# Designing a minibinder for a bacterial malic enzyme domain

The target is a bacterial malic enzyme N-terminal domain-containing protein.

Target sequence: MSKVNEEALKLHKDYQGKLGVYSKVPLRNSRDLALAYSPGVAEPCTAIFDDENMIYDYTIKGNLVAVVTNGTAVLGLGNIGPRAALPVMEGKALLFKSFAGIDAFPLCLDTSLVLHKL

Starting binder: MEELVRRLQDRALREVRTPDGQRFVIYLEDEGKFIILEYRRRGGLRVGDAELIDADDAEEAEEEVDRYIRRVER

Structure prediction before any mutation:
Amino acid sequence: MSKVNEEALKLHKDYQGKLGVYSKVPLRNSRDLALAYSPGVAEPCTAIFDDENMIYDYTIKGNLVAVVTNGTAVLGLGNIGPRAALPVMEGKALLFKSFAGIDAFPLCLDTSLVLHKL
Amino acid sequence: MEELVRRLQDRALREVRTPDGQRFVIYLEDEGKFIILEYRRRGGLRVGDAELIDADDAEEAEEEVDRYIRRVER
Repeated sequence: MSKVNEEALKLHKDYQGKLGVYSKVPLRNSRDLALAYSPGVAEPCTAIFDDENMIYDYTIKGNLVAVVTNGTAVLGLGNIGPRAALPVMEGKALLFKSFAGIDAFPLCLDTSLVLHKL
Repeated sequence: MEELVRRLQDRALREVRTPDGQRFVIYLEDEGKFIILEYRRRGGLRVGDAELIDADDAEEAEEEVDRYIRRVER
């Protein structure tokens, strides 16, 4: 196994994958909870109900993309299935974030039936 | 126009429209690589893909981009 390959395995193990989820707003106390959730969250909900375009201002949907695969054609590895494809799909999400500032998340699907609809 | 699409267009060296979506070619001058970002809408879902094209210099990179574009336009 090459040194690069060993380092790549260590990197993926040390970080437990390359993507994470974090909160952009605080949730430390009752006031934070009232603003981020009940009852304050009703305000952006109402705004979006009145004008659906506001969804792009008030939610992550304004910057969100899905990277979808069933693992059948993966980066020179061929058909390795959706579970084995996940590190590659995480890598594609990194490209979106790093080079376009876009939030992307992998959807690795364990059925070909869903992909027919996409 | 979606703000997401606007940002892709602002970064792209080339934009290729196909029946199935839009592709944006972004050259990473500092790294000597091209990234192709694909964006499509499938119903209410925004779907993306990304591919890294490796090249030794800018001239080779432009040739690889031209080959890629010819393949996807067929």

Every structure and binding outcome here is computed, not measured.

## 1. Q9R, Y27L, R42V and G44D

The binder's Q9 and Y27 make no lasting contact. Its R42 hydrogen-bonds to the backbone of target L118, and its loop residue G44 bonds through its own backbone to target K61. With this variant, is the binder predicted to become less sticky?

Result: No, much stickier, and it becomes the parent sequence for further edits. D44 keeps the backbone bond and adds a salt bridge to K61, while V42 only grazes L118. The charge pair is a plausible contributor, though no edit is tested alone.

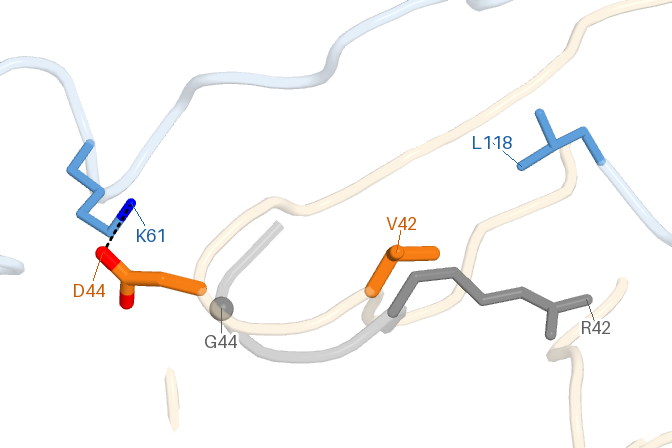
R42V and G44D beside target K61 and L118, with old side chains gray, new ones orange and target residues blue. Dashes in these pictures mark polar contacts in a single prediction; the description keeps to bonds found in a majority of the models.

## 2. R46T

In binder strand 4, R46 leans on target V65 and pairs its backbone with target A66. Which bin does the prediction put R46T in: stronger, weaker or no change?

Result: Stronger, and the edit is kept. T46 preserves the pairing, while binder L4 and R7 gain bonds to target G62 and G101. Threonine favors strands and may steady this one.

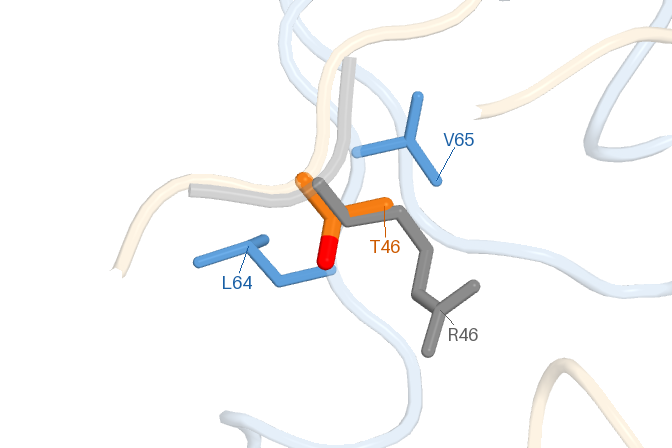
R46T near target L64 and V65.

## 3. D49T

Farther along that strand, D49 forms a salt bridge with target K92. Is modelled binding enhanced by D49T?

Result: No, greatly diminished, so D49 stays. Threonine hydrogen-bonds to K92, and binder E51 takes up a salt bridge, but neither seems to replace a negative charge at this position.

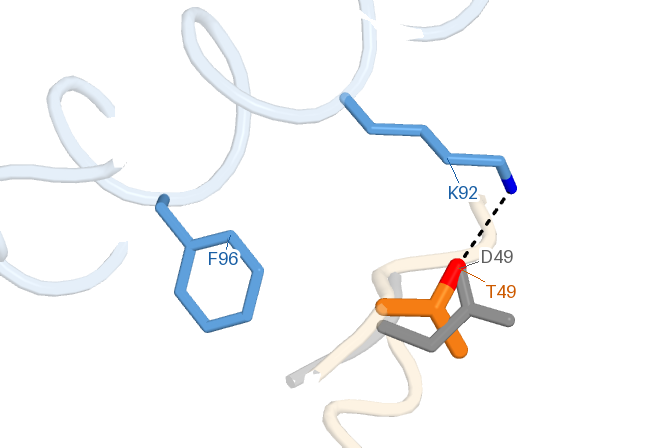
D49T near target K92 and F96.

## 4. R40N and D44N

R40, in strand 3, brushes target L118, while D44 holds its salt bridge to target K61. Up, down or flat: predicted binding after both become asparagine?

Result: Down, and the variant is dropped. N44 keeps only the backbone bond, and N40 has no lasting contact. Asparagine resembles aspartate without the charge, so the missing bridge is the likelier cause, though R40N may contribute.

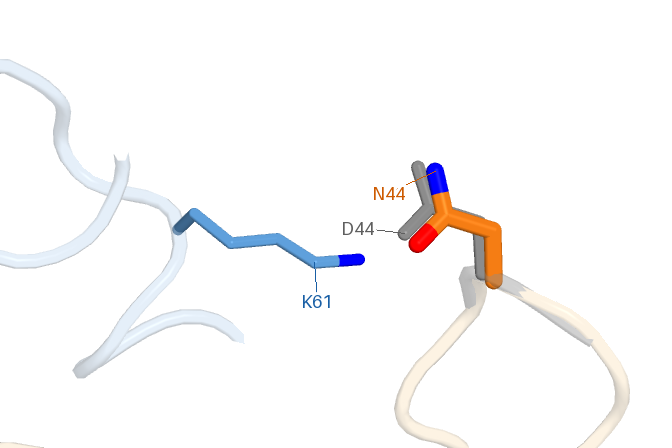
D44N beside target K61.

## 5. A50P

A50, in strand 4, nestles against target K92, L95 and F96. Is A50P expected to weaken or strengthen binding?

Result: It weakens it, so alanine stays. Proline touches the same residues, but helix 1 loses its bonds to target G62 and G101. Proline's rigid ring and missing backbone NH may distort the strand.

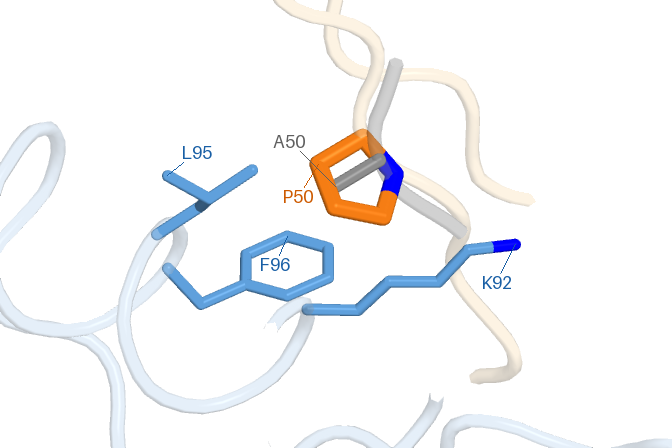
A50P against target K92, L95 and F96.

## 6. L4Q and D44E

L4, in helix 1, lies against target G62, N63 and I102, with a backbone bond to G62. D44 pairs with target K61. Does this variant make the modelled binder less sticky?

Result: Yes, less sticky, and it is set aside. E44 retains the salt bridge, whereas Q4 touches only N63. That points toward position 4, where a polar amide probably suits the greasy I102 poorly.

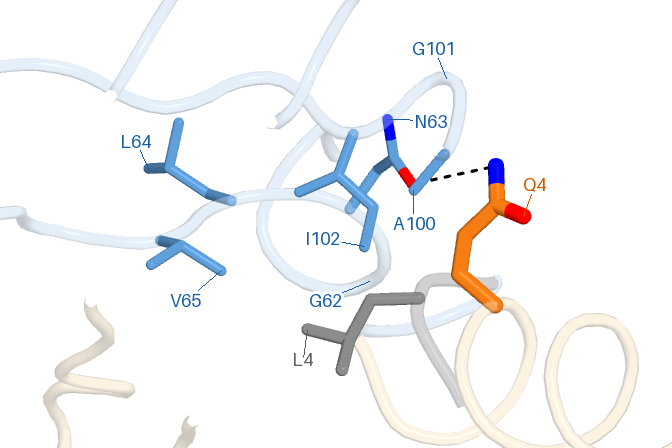
L4Q near target G62, N63 and I102.

## 7. E2F, L4I, G48P and A50I

E2 skims target Y56 and G62, and L4 reaches target I102. G48 pairs its backbone with target A66, and A50 meets target K92, L95 and F96. Is the forecast stronger, weaker or unchanged binding?

Result: Much weaker, and the parent sequence stands. No reliable bound structure emerges, so contacts cannot explain the loss. G48P is a suspect, since proline lacks the NH used in strand pairing.

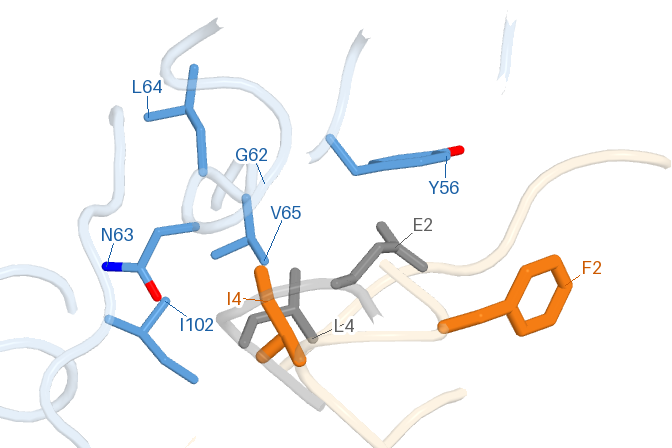
L4I and E2F near target Y56, G62, N63 and I102.

## 8. E15S

E15, in strand 1, has no lasting contact with the target. Does E15S enhance predicted binding?

Result: No, it diminishes it, so E15 stays. Serine makes no contact either. Helix 1 again loses its bonds to target G62 and G101, but nothing local explains why.

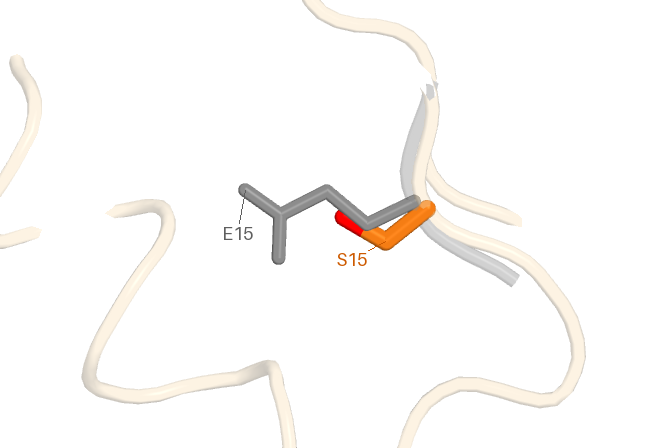
E15S, with no target residue close enough to draw.

## 9. E3R and R7K

In helix 1, E3 touches target N63. R7 touches N63 too and bonds to the backbone of target G101, but sits near the like charge of target K97. Does computed binding go up, go down or stay flat?

Result: Up, and both edits are carried forward. R3 bonds to the backbones of target Y56, T59 and G62. K7 bonds to N63 and G101, and the close approach to K97 disappears. Arginine's reach toward backbone carbonyls and reduced repulsion could both help.

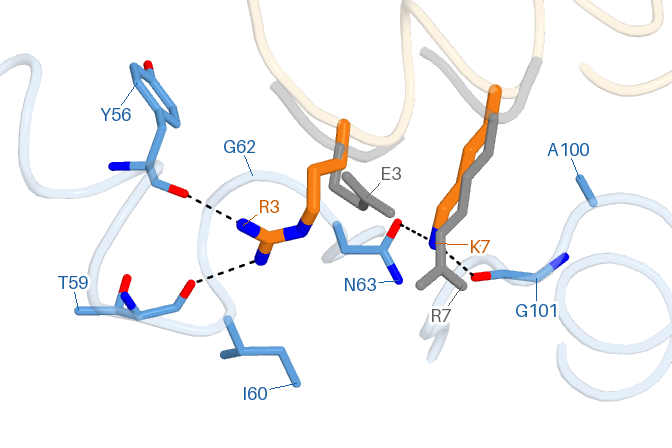
R7K and E3R near target Y56, T59, G62, N63 and G101.

## 10. D30H

D30, in strand 2, rests against target F99. Does D30H weaken or strengthen predicted binding?

Result: Neither; it holds about steady, and D30 stays. Histidine touches F99 as well, suggesting that this contact does not need a negative charge.

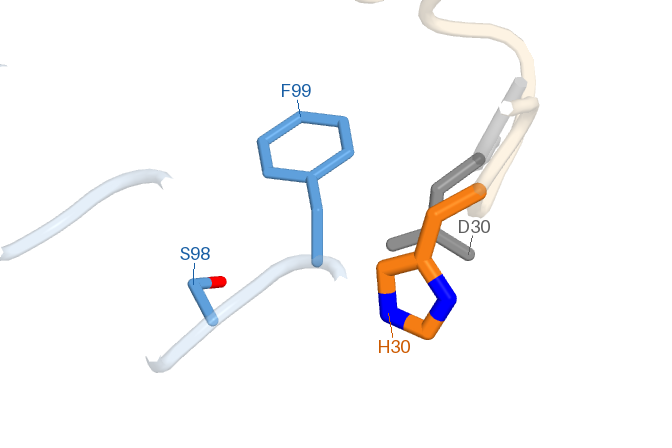
D30H near target S98 and F99.

## 11. F34Y

F34, in strand 3, makes no lasting contact. Should F34Y leave the binder less sticky?

Result: No, about equally sticky in the prediction, so the parent sequence is retained. Tyrosine also stays clear of the target, apparently leaving its hydroxyl nothing to bind there.

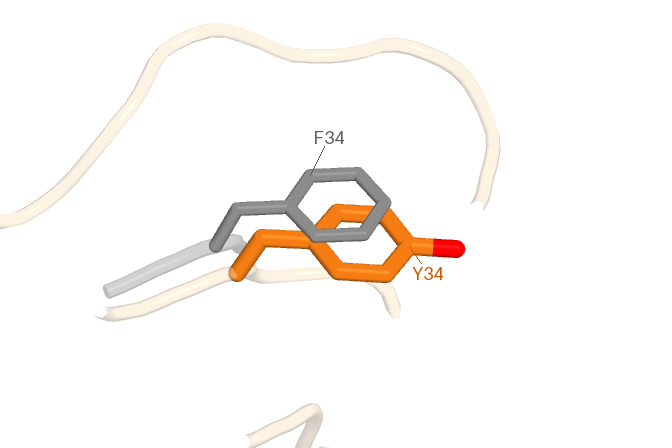
F34Y, with no target residue in drawing range.

## 12. R11K, D30H and E62D

R11, in helix 1, bonds to the backbone of target F99, and D30 touches that residue. E62, in helix 2, has no lasting contact. Where does the prediction sort this variant: stronger, weaker or no change?

Result: Essentially no change, and it is not adopted. K11 trades the hydrogen bond for contact with target F99 and A100, H30 still touches F99, and binder L28 leaves it. These shifts may roughly cancel.

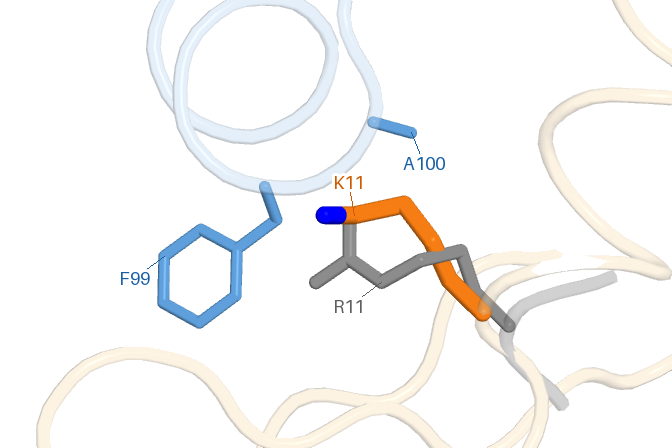
R11K beside target F99 and A100.

## 13. L4V, I35A, L45V and E73R

L4 touches target N63 and I102, I35 in strand 3 covers target L95 and F99, and L45 meets target A66. E73 has no lasting contact. Is computed binding enhanced?

Result: No, essentially unaltered, so the parent sequence stands. V4 keeps leucine's contacts and adds target V65, A35 retains F99, and V45 only grazes A66. Smaller nonpolar side chains seem tolerated, at least together.

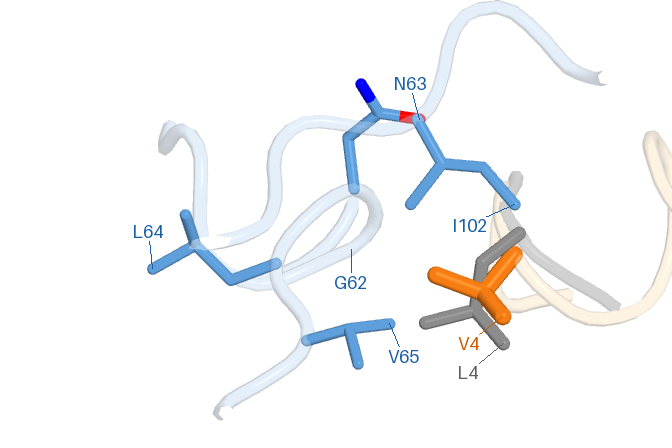
L4V near target N63, V65 and I102.

## 14. L4R, V42T, D49G and A50I

L4 reaches target I102, V42 touches target L118, D49 pairs with target K92, and A50 sits by target L95 and F96. Up, down or flat for predicted binding?

Result: Sharply down, and the variant is discarded. T42 and I50 keep their neighbors, but R4 loses I102 and G49 loses the salt bridge. Both losses echo earlier setbacks, though the blame cannot be divided.

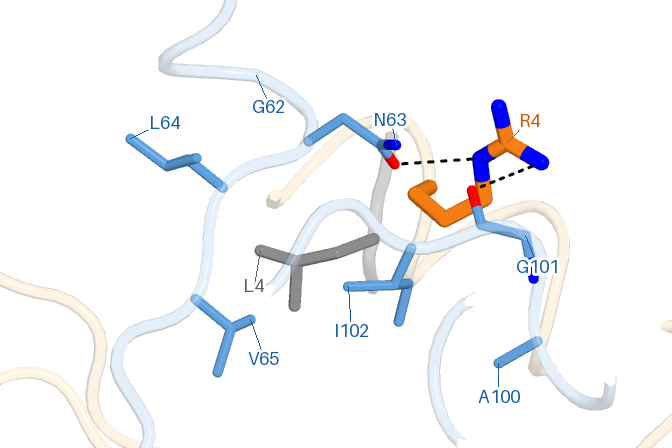
L4R near target G62, N63 and I102.

## 15. F34Y, I35A and E38M

All lie in strand 3: F34 has no lasting contact, I35 covers target L95 and F99, and E38 brushes target F96. Does this variant weaken or strengthen modelled binding?

Result: It strengthens it, and becomes the parent sequence. Y34 grazes F99, A35 keeps F99, and M38 brushes F96. Binder L37 now reaches L95, and binder A50 gains a backbone bond to target K92. The sheet may settle more snugly, but F34Y alone and I35A in other company changed little, so either E38M or the combination could be responsible.

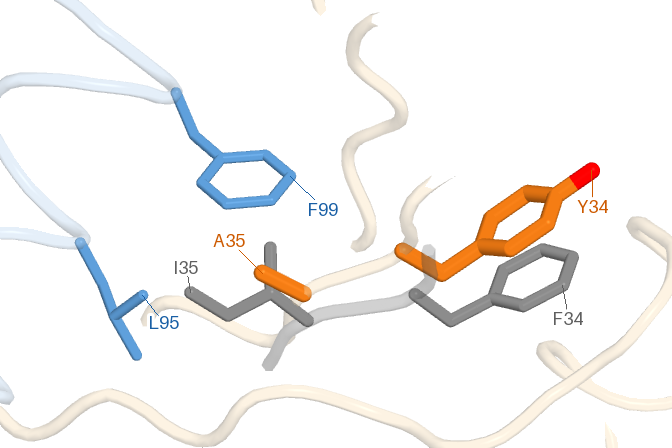
I35A and F34Y near target L95 and F99.

## 16. R3M, R11F and T46A

R3 bonds to the backbones of target Y56, T59 and G62, and R11 to that of target F99. T46 pairs with target A66. Is this variant predicted to be less sticky?

Result: Yes, far less, so it is dropped. A46 keeps the pairing, but M3 merely touches Y56 and F11 has no lasting contact. Replacing hydrogen-bond donors with greasy side chains probably loosens helix 1.

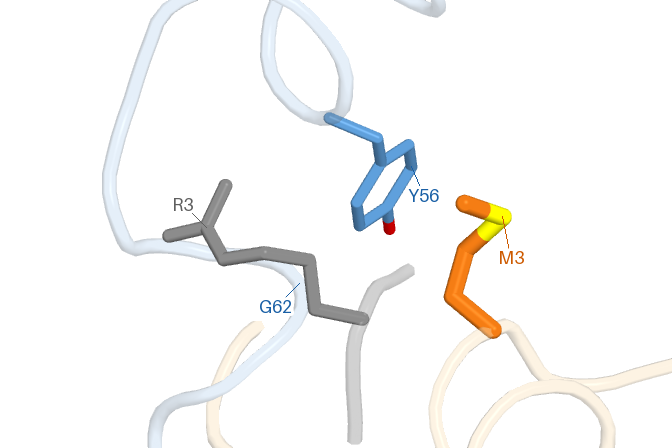
R3M near target Y56 and G62, with the old binder laid onto the new pose.

## 17. L4V, M38W, V47Y and G48V

L4 touches target N63 and I102, and M38 brushes target F96. In strand 4, V47 meets target V68 and G48 pairs with target A66. Which predicted bin: stronger, weaker or no change?

Result: Much weaker, and the parent sequence stands. The complex cannot be modelled reliably, so the cause is uncertain. L4V was tolerated earlier, which casts suspicion on the added bulk at 38, 47 and 48.

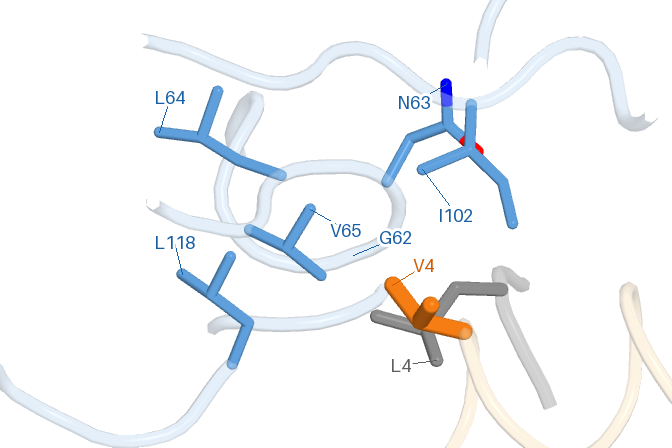
L4V near target G62, N63, V65 and I102.

## What this target wants

The best design is variant 15, which also carries the edits of variants 1, 2 and 9. Its interface is modelled with confidence, and its predicted binding is far better than the start's.

Final binder: MERLVRKLRDRALREVRTPDGQRFVILLEDEGKYAILMYRRVGDLTVGDAELIDADDAEEAEEEVDRYIRRVER

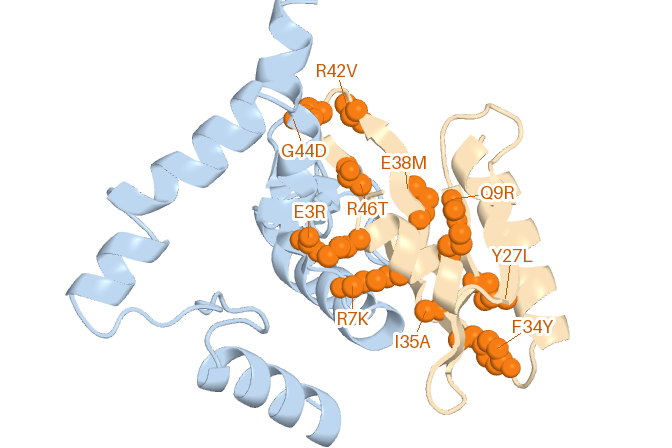
The final complex, with the target pale blue, the binder pale orange and side chains that differ from the start as orange spheres.

The predictions favor a binder strand that pairs with target A66 through T46 and G48, flanked by acidic residues at 44 and 49 for target K61 and K92. Nonpolar L45 and V47 meet target A66 and V68, while binder L28, A35, L37, A50 and L52 cover the greasy patch of target L95, F96 and F99.

In binder helix 1, they favor leucine or perhaps valine at 4 against target I102, with arginine or lysine nearby: R3, K7 and R11 bond to the target's backbone.

They disfavor neutralizing binder positions 44 or 49, proline in strand 4, polar residues at 4, greasy ones at 3 and 11, and bulk at 47 and 48. Most of these warnings come from combined edits; the cases against D49T and A50P rest on single changes.